The target is a bacterial protein containing a transcriptional coactivator p15 (PC4) C-terminal domain, with the sequence: MSQPAIKFRDGCLQVVVWRNTSTEGKTYYTVNPQRSYKTGDDTWKESDSLNGDDLLPMAELLREAYRWIREQKKADAMGRKEADQVTAK

The starting binder is an antibody Fv: VH: QVQLQQWGAGLLKPSETLSLTCAVYGGSFSDYSFSWIRQPPGKGLEWIGEIFQSGSTNYNPSLKSRVTMSVDTSKNQFSLKVSSVTAADTAVYFCARGSLKGFFSEVWGKGTTVTVSS VL: QSVLTQPPSASGTPGQRVSISCSGSSSNIGSRGVWWYQQLPGTAPKLLIFFNNERPSGVPDRFSGSKSGTSASLAISGLRSEDEADYYCAADEAYTNTYVFGTGTKVTVL

Co-folded model of the target and the binder:
Amino acid sequence: MSQPAIKFRDGCLQVVVWRNTSTEGKTYYTVNPQRSYKTGDDTWKESDSLNGDDLLPMAELLREAYRWIREQKKADAMGRKEADQVTAK
Amino acid sequence: QVQLQQWGAGLLKPSETLSLTCAVYGGSFSDYSFSWIRQPPGKGLEWIGEIFQSGSTNYNPSLKSRVTMSVDTSKNQFSLKVSSVTAADTAVYFCARGSLKGFFSEVWGKGTTVTVSS
Amino acid sequence: QSVLTQPPSASGTPGQRVSISCSGSSSNIGSRGVWWYQQLPGTAPKLLIFFNNERPSGVPDRFSGSKSGTSASLAISGLRSEDEADYYCAADEAYTNTYVFGTGTKVTVL
Repeated sequence: MSQPAIKFRDGCLQVVVWRNTSTEGKTYYTVNPQRSYKTGDDTWKESDSLNGDDLLPMAELLREAYRWIREQKKADAMGRKEADQVTAK
Repeated sequence: QVQLQQWGAGLLKPSETLSLTCAVYGGSFSDYSFSWIRQPPGKGLEWIGEIFQSGSTNYNPSLKSRVTMSVDTSKNQFSLKVSSVTAADTAVYFCARGSLKGFFSEVWGKGTTVTVSS
Repeated sequence: QSVLTQPPSASGTPGQRVSISCSGSSSNIGSRGVWWYQQLPGTAPKLLIFFNNERPSGVPDRFSGSKSGTSASLAISGLRSEDEADYYCAADEAYTNTYVFGTGTKVTVL
């Protein structure tokens, strides 16, 4: 099952991180980078395509997402170790 | 169309725990994040925190030690608790829903007045 | 605790232009831009401007925003009596993934 876990944004750029559980119960994270843009009738839509000027700002958001995921993986691992120690008692 | 309805105790004594709930009506709970914002009488807005459906939270650092948010996806509800309240926690509390997909679809509740007596 | 600083008040007569400043830092406005909210008396805030100068649908083009460095400005041209409200800037705080509001500006239409 996939659930949104965090969002990073910079103007029209967003990065959403999803927490997923595999059929085997393993937690893993996936990332949806998006760009919002305005259509000719003043409605907003999303695209997976980036403009060239978006590359460096998106790279910074992706670095933030990577750091956040890395800290979450450490917390997940510490939780497993603590649970295994309790079970072994 | 989409409306946020909020409720909870409006009068508290010092040291009690503030507890507020917000429900989403007429719209989706999926693909959104959920926030609480407060406004003391005659003062400005203060962001309290944000929660995602996974249970992940971001809290205002000045409040983090006393704040807990939770989400109940089956009821389309999210909640705020603030422990050990004082008169400084007297404010109007707003809930809000923000879109995760694309650009801004921000819906606010009407506010709940919370008064912490002396 | 990050704070975005705004003047406490601003005023103008109908038809005039009013500008509201918002002063932040490199970790918020400087890196992530600025958002603006309008709060009419007795109501919840409403998003007025996002990402420095973009307007949501339904917001008149007499509201405009700009950013320079770590500071931002909201301009209201053609001031109307219904524009009398409190206005707040806001920004994401980079690296902590938190949100900060400005101190607020009360706009009075004379």

Binder residues carry the prefix H: or L: for the heavy or light chain and are numbered sequentially along each. Target residues have no prefix. All structures and effects on binding described here are computed, not measured.

The site lies mainly on the target's strands. In CDR-H2, H:Phe52 rests against Ala5, Ile6 and Lys7, while H:Ser54 and H:Ser56 hydrogen-bond to the nearby target backbone. CDR-H3 reaches Pro4, Lys7, Gln14 and Glu46. The light chain touches Trp44 and forms salt bridges from L:Arg32 to Glu64, L:Glu54 to Lys38 and L:Asp92 to Arg9.

The first variant, H:Gly102Ser, is predicted to improve binding. The glycine backbone hydrogen-bonds to Gln14 and Glu46, whereas the serine has no stable contact here. Its neighbors take over Gln14, H:Leu100 through a backbone hydrogen bond and H:Phe103 through packing, while H:Ser99 loses its bond to Lys7. Serine is less flexible than glycine, so the benefit may lie in the shape of the loop. This variant becomes the working design.

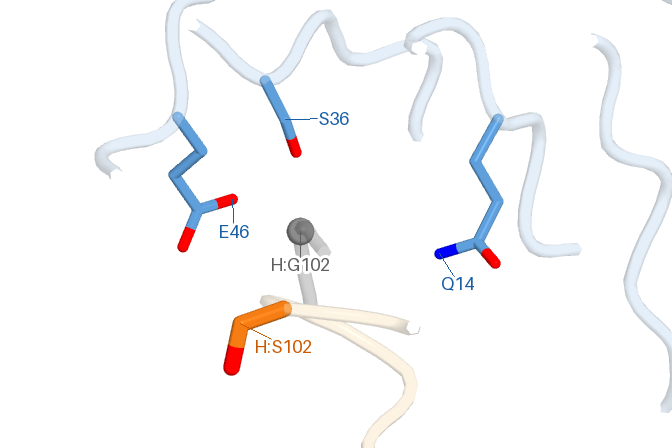
H:Gly102Ser, with the old residue in gray, the new one in orange, and the target's Gln14, Ser36 and Glu46 in blue. The close-ups each come from a single predicted structure, whose polar contacts are dashed; some don't hold up in repeat predictions, and the text doesn't count them.

H:Phe52Tyr/L:Asn97Asp/L:Tyr99Pro is predicted to impair binding severely. In the working design, H:Phe52 covers Pro4 through Lys7, L:Asn97 bonds to the Lys7 backbone and touches Phe8, and L:Tyr99 grazes Arg9. The variant cannot be placed reliably on the target, so contacts cannot tell us whether the added hydroxyl, the new charge or the proline is responsible. It is set aside.

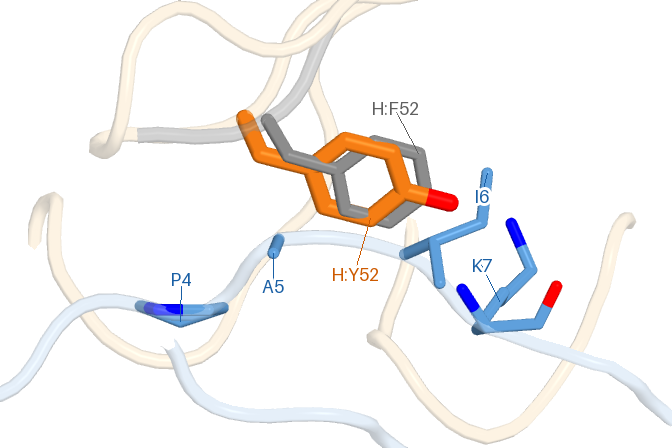
H:Phe52Tyr, superimposed on the working design's pose, beside Pro4, Ala5, Ile6 and Lys7.

With H:Ser54Ala/H:Ser56Asn/L:Asp92Glu, computed binding goes up. H:Ala54 gives up the serine's side-chain hydrogen bond to Pro4 but keeps the bond between their backbones and adds contact with Gln3. H:Asn56 trades a bond to the Ala5 backbone for packing against Trp68 and a bond to Gln72. L:Glu92 loses the salt bridge to Arg9, which gains a hydrogen bond from the H:Ser99 backbone. Broader contact by CDR-H2 may outweigh the losses, though no single mutation can be credited. All three are carried forward.

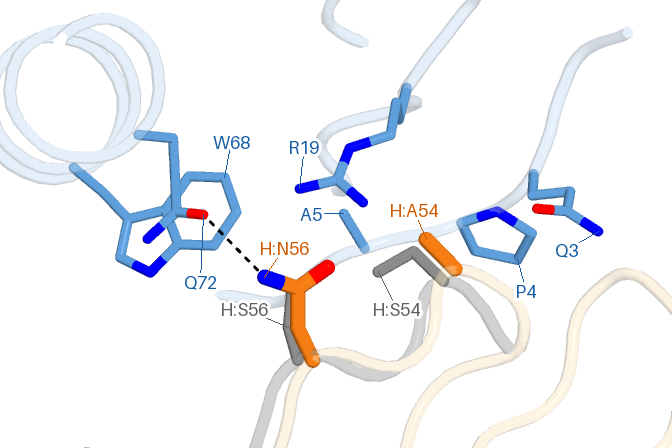
H:Ser54Ala/H:Ser56Asn among Gln3, Pro4, Ala5, Arg19, Trp68 and Gln72.

H:Gly98Glu is predicted to strengthen binding. Where glycine makes no lasting contact, glutamate forms salt bridges with both Lys7 and Arg9. Lys7 also gains hydrogen bonds from H:Ser33 and, at its backbone, from L:Asn97. A carboxylate between two basic side chains complements both and probably helps organize their other partners. The mutation joins the working design.

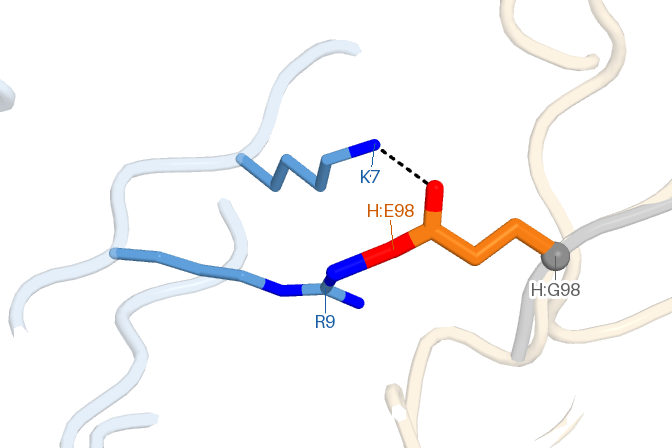
H:Gly98Glu with Lys7 and Arg9.

Computed binding goes down sharply with H:Lys101Gly, which is not kept. The lysine's backbone hydrogen bond to Gln34 disappears, and glycine only brushes the target. New contacts form elsewhere, but the salt bridge from H:Glu50 to Lys7 is lost, as is some packing on Pro4 and Arg9. Since the lysine engages the target through its backbone, a loosened loop is a plausible cause.

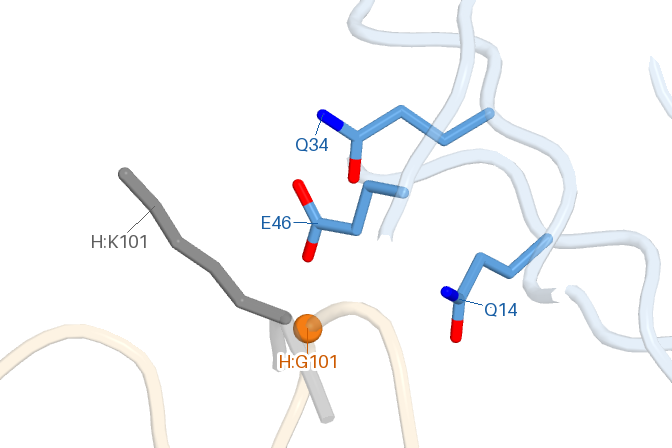
H:Lys101Gly near Gln14, Gln34 and Glu46.

H:Ala54Ser/H:Asn56Ser/H:Ser102Gly, which restores three starting residues, is computed to be strongly unfavorable. Contacts with Gln3 and Trp68 vanish. H:Ser102, which in the working design now bonds to Glu46, gives way to a glycine whose backbone bonds to Ser36 and Glu46, but H:Ser99 and H:Leu100 lose their bonds to Arg9 and Gln14. The result supports retaining the earlier mutations as a group.

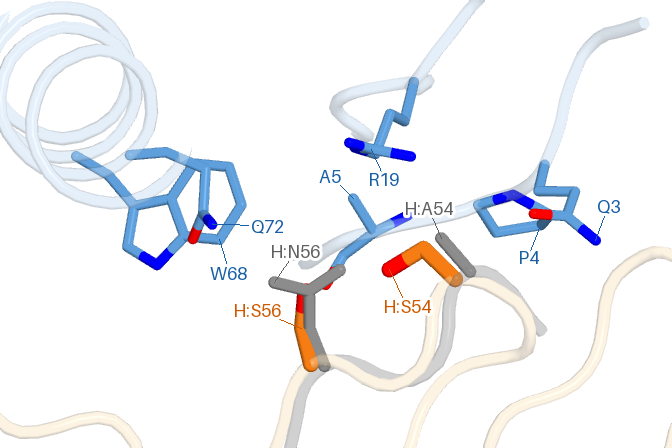
H:Ala54Ser/H:Asn56Ser with Gln3, Pro4, Ala5, Arg19, Trp68 and Gln72.

H:Leu100Ile is predicted to weaken binding greatly. Isoleucine preserves the packing on Pro4 and Val16 and the backbone bond to Gln14, but no longer touches Lys7. Contacts from other residues to Gln3, Glu46 and Trp44 also lapse. Moving the branch closer to the backbone apparently spoils a close fit, even with size and hydrophobicity conserved. Leucine stays.

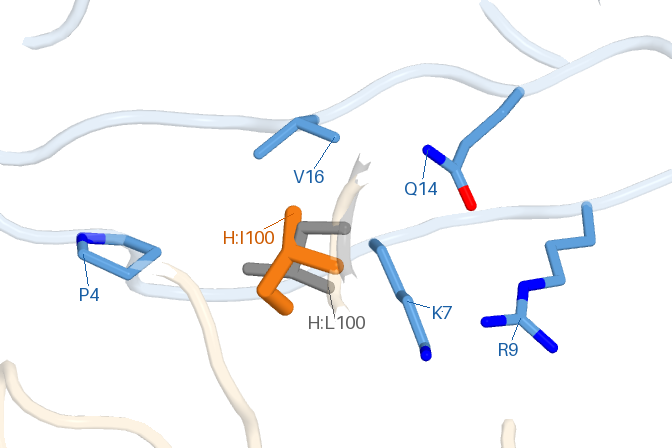
H:Leu100Ile among Pro4, Lys7, Arg9, Gln14 and Val16.

L:Arg32Lys leaves computed binding about the same. Lysine retains the bond to the Arg9 backbone, the packing against Asp10 and the salt bridge to Glu64. Only the salt bridge to Asp10 is lost, and it appears dispensable. The working design keeps arginine.

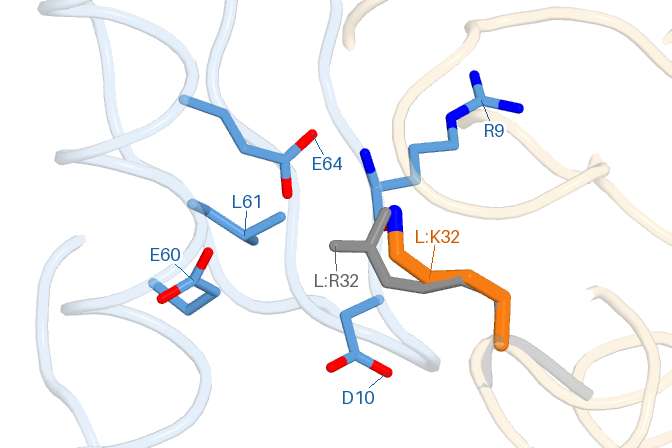
L:Arg32Lys beside Arg9, Asp10, Glu60, Leu61 and Glu64.

For H:Phe52Asn/L:Phe50Arg/L:Phe51Leu, computed binding falls steeply. Asparagine touches Ile6 and bonds to the Lys7 backbone but covers less of the strand than the ring does. The light-chain positions lose hold of Trp44 and Gly11, and the antibody adopts a different pose. The three rings may collectively help to seat it, and all are retained.

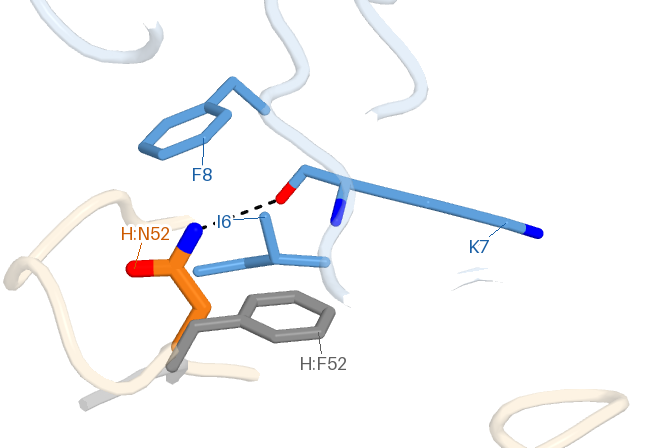
H:Phe52Asn near Ile6, Lys7 and Phe8, with the earlier binder superimposed on the new pose.

L:Arg32Asn is predicted to impair binding and is dropped. The short, neutral amide keeps none of arginine's contacts with Arg9, Asp10 or Glu64, and L:Asn97 also parts from Phe8. Since lysine is tolerated, this position seems to need a long, positive side chain that can reach Glu64.

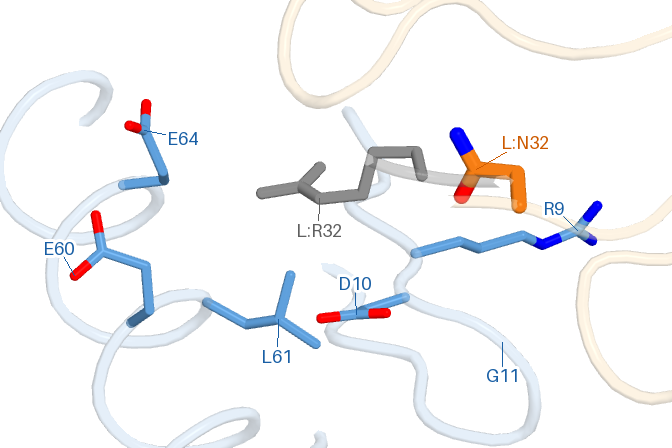
L:Arg32Asn with Arg9, Asp10, Gly11, Glu60, Leu61 and Glu64.

H:Gln53Leu is computed to be roughly neutral. Both residues lie against Gln3 and Pro4 and pair their backbone with that of Pro4, which suggests that the side-chain amide contributes little. Glutamine remains.

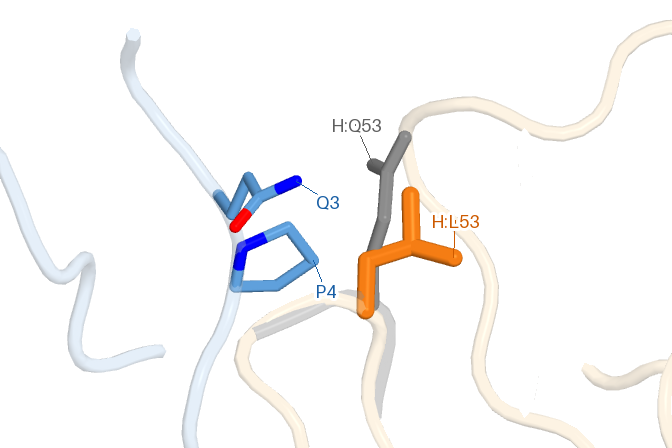
H:Gln53Leu next to Gln3 and Pro4.

With H:Phe103Pro, predicted binding hardly changes. Proline still meets Arg9 and Ser36 but not Cys12 or Gln14. Elsewhere, some packing on Pro4 and Ile6 is lost, while H:Lys101 gains contact with Glu46. Proline's rigidity may offset its smaller surface, but the mutation is not adopted.

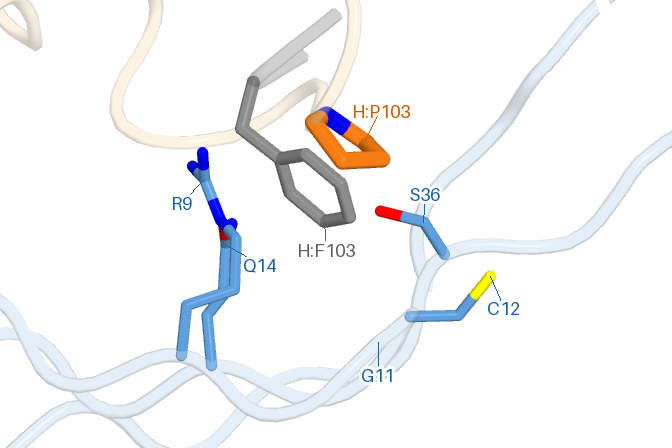
H:Phe103Pro among Arg9, Gly11, Cys12, Gln14 and Ser36.

H:Ala54Ser/H:Asn56Ser/H:Lys101Tyr is predicted to weaken binding by a wide margin. The tyrosine packs against Val16, Gln34 and Glu46 and hydrogen-bonds to Trp18, while its backbone switches from Gln34 to Gln14 and Ser36. However, H:Leu100 loses its bond to Gln14, and the serines relinquish Gln3 and Trp68. The same serine pair appears in an earlier unfavorable variant, so the tyrosine's own effect is unresolved. None of the three is kept.

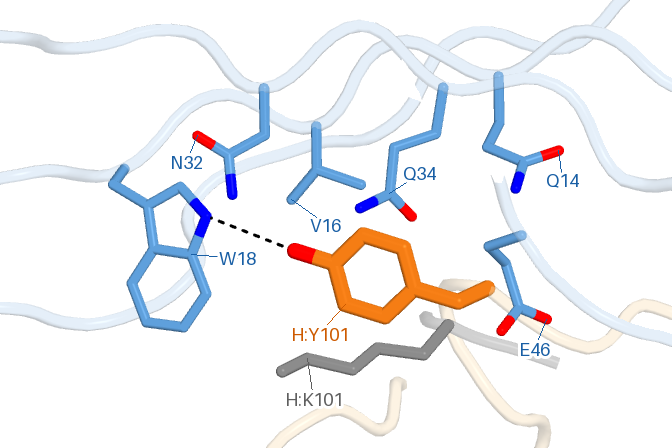
H:Lys101Tyr with Gln14, Val16, Trp18, Asn32, Gln34 and Glu46.

H:Asn56Asp/H:Phe104Tyr/L:Asn97Glu is computed to be highly unfavorable. H:Asp56 adds a salt bridge to Arg19, and H:Tyr104 adds hydrogen bonds to Glu46 and the Trp44 backbone. L:Glu97, however, loses Ile6 and the bond to the Lys7 backbone, and sits close to the like-charged Glu64. CDR-H2 also loses some contact with Pro4. Repulsion and lost backbone bonds may outweigh the gains, although the mutations' effects cannot be separated. The working design stands.

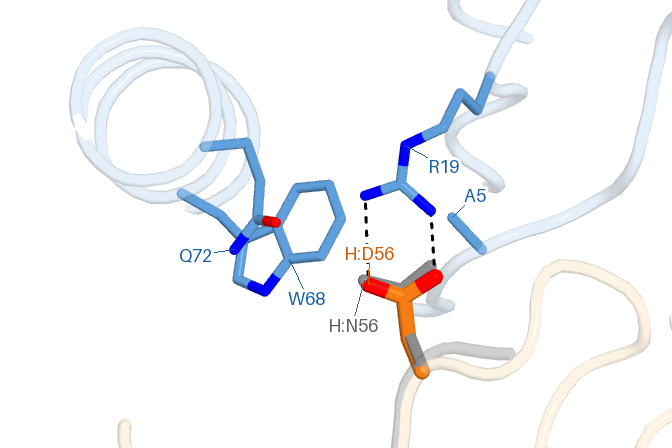
H:Asn56Asp near Ala5, Arg19, Trp68 and Gln72.

H:Asn56Thr has little predicted effect on binding. Threonine exchanges packing on Ala5 and Trp68 for a hydrogen bond to the Ala5 backbone, while H:Ser33 and L:Asn97 lose their bonds to Lys7. Contact with Trp68 therefore seems replaceable. Asparagine is retained.

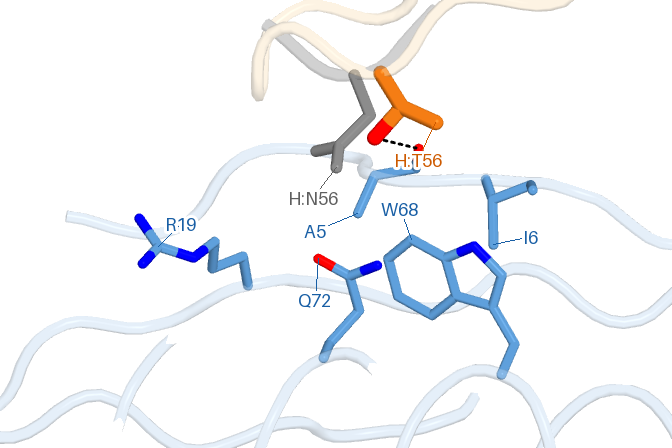
H:Asn56Thr beside Ala5, Ile6, Arg19, Trp68 and Gln72.

The best design overall carries H:Ser54Ala/H:Ser56Asn/H:Gly98Glu/H:Gly102Ser/L:Asp92Glu. Its interface is modelled with confidence, and it is predicted to bind far better than the starting antibody. Its sequence is: VH: QVQLQQWGAGLLKPSETLSLTCAVYGGSFSDYSFSWIRQPPGKGLEWIGEIFQAGNTNYNPSLKSRVTMSVDTSKNQFSLKVSSVTAADTAVYFCARESLKSFFSEVWGKGTTVTVSS VL: QSVLTQPPSASGTPGQRVSISCSGSSSNIGSRGVWWYQQLPGTAPKLLIFFNNERPSGVPDRFSGSKSGTSASLAISGLRSEDEADYYCAAEEAYTNTYVFGTGTKVTVL

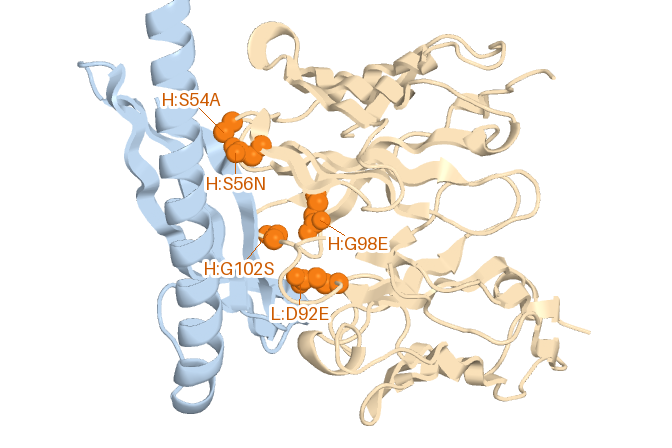
The whole final complex, with the target in pale blue, the binder in pale orange and the mutated side chains as orange spheres.

The predictions favor a binder that complements the strand from Gln3 to Arg9 in both charge and shape. The clearest gain in contacts comes from glutamate at H:98, which pairs with Lys7 and Arg9, with H:Glu50 also engaging Lys7. Leucine at H:100 fits against Pro4, Lys7 and Val16, and H:Phe52 covers the strand while H:53 and H:54 pair with its backbone. At the acidic patch of Asp10 and Glu64, the predictions favor arginine or lysine at L:32. They also support alanine at H:54, asparagine at L:97 and the rings at H:52, L:50 and L:51, though only through combined mutations.

There is room for leucine at H:53, threonine at H:56 or proline at H:103. The predictions argue against glycine at H:101 or H:102, isoleucine at H:100, a short neutral residue at L:32 and, less certainly, an acid at L:97 near Glu64.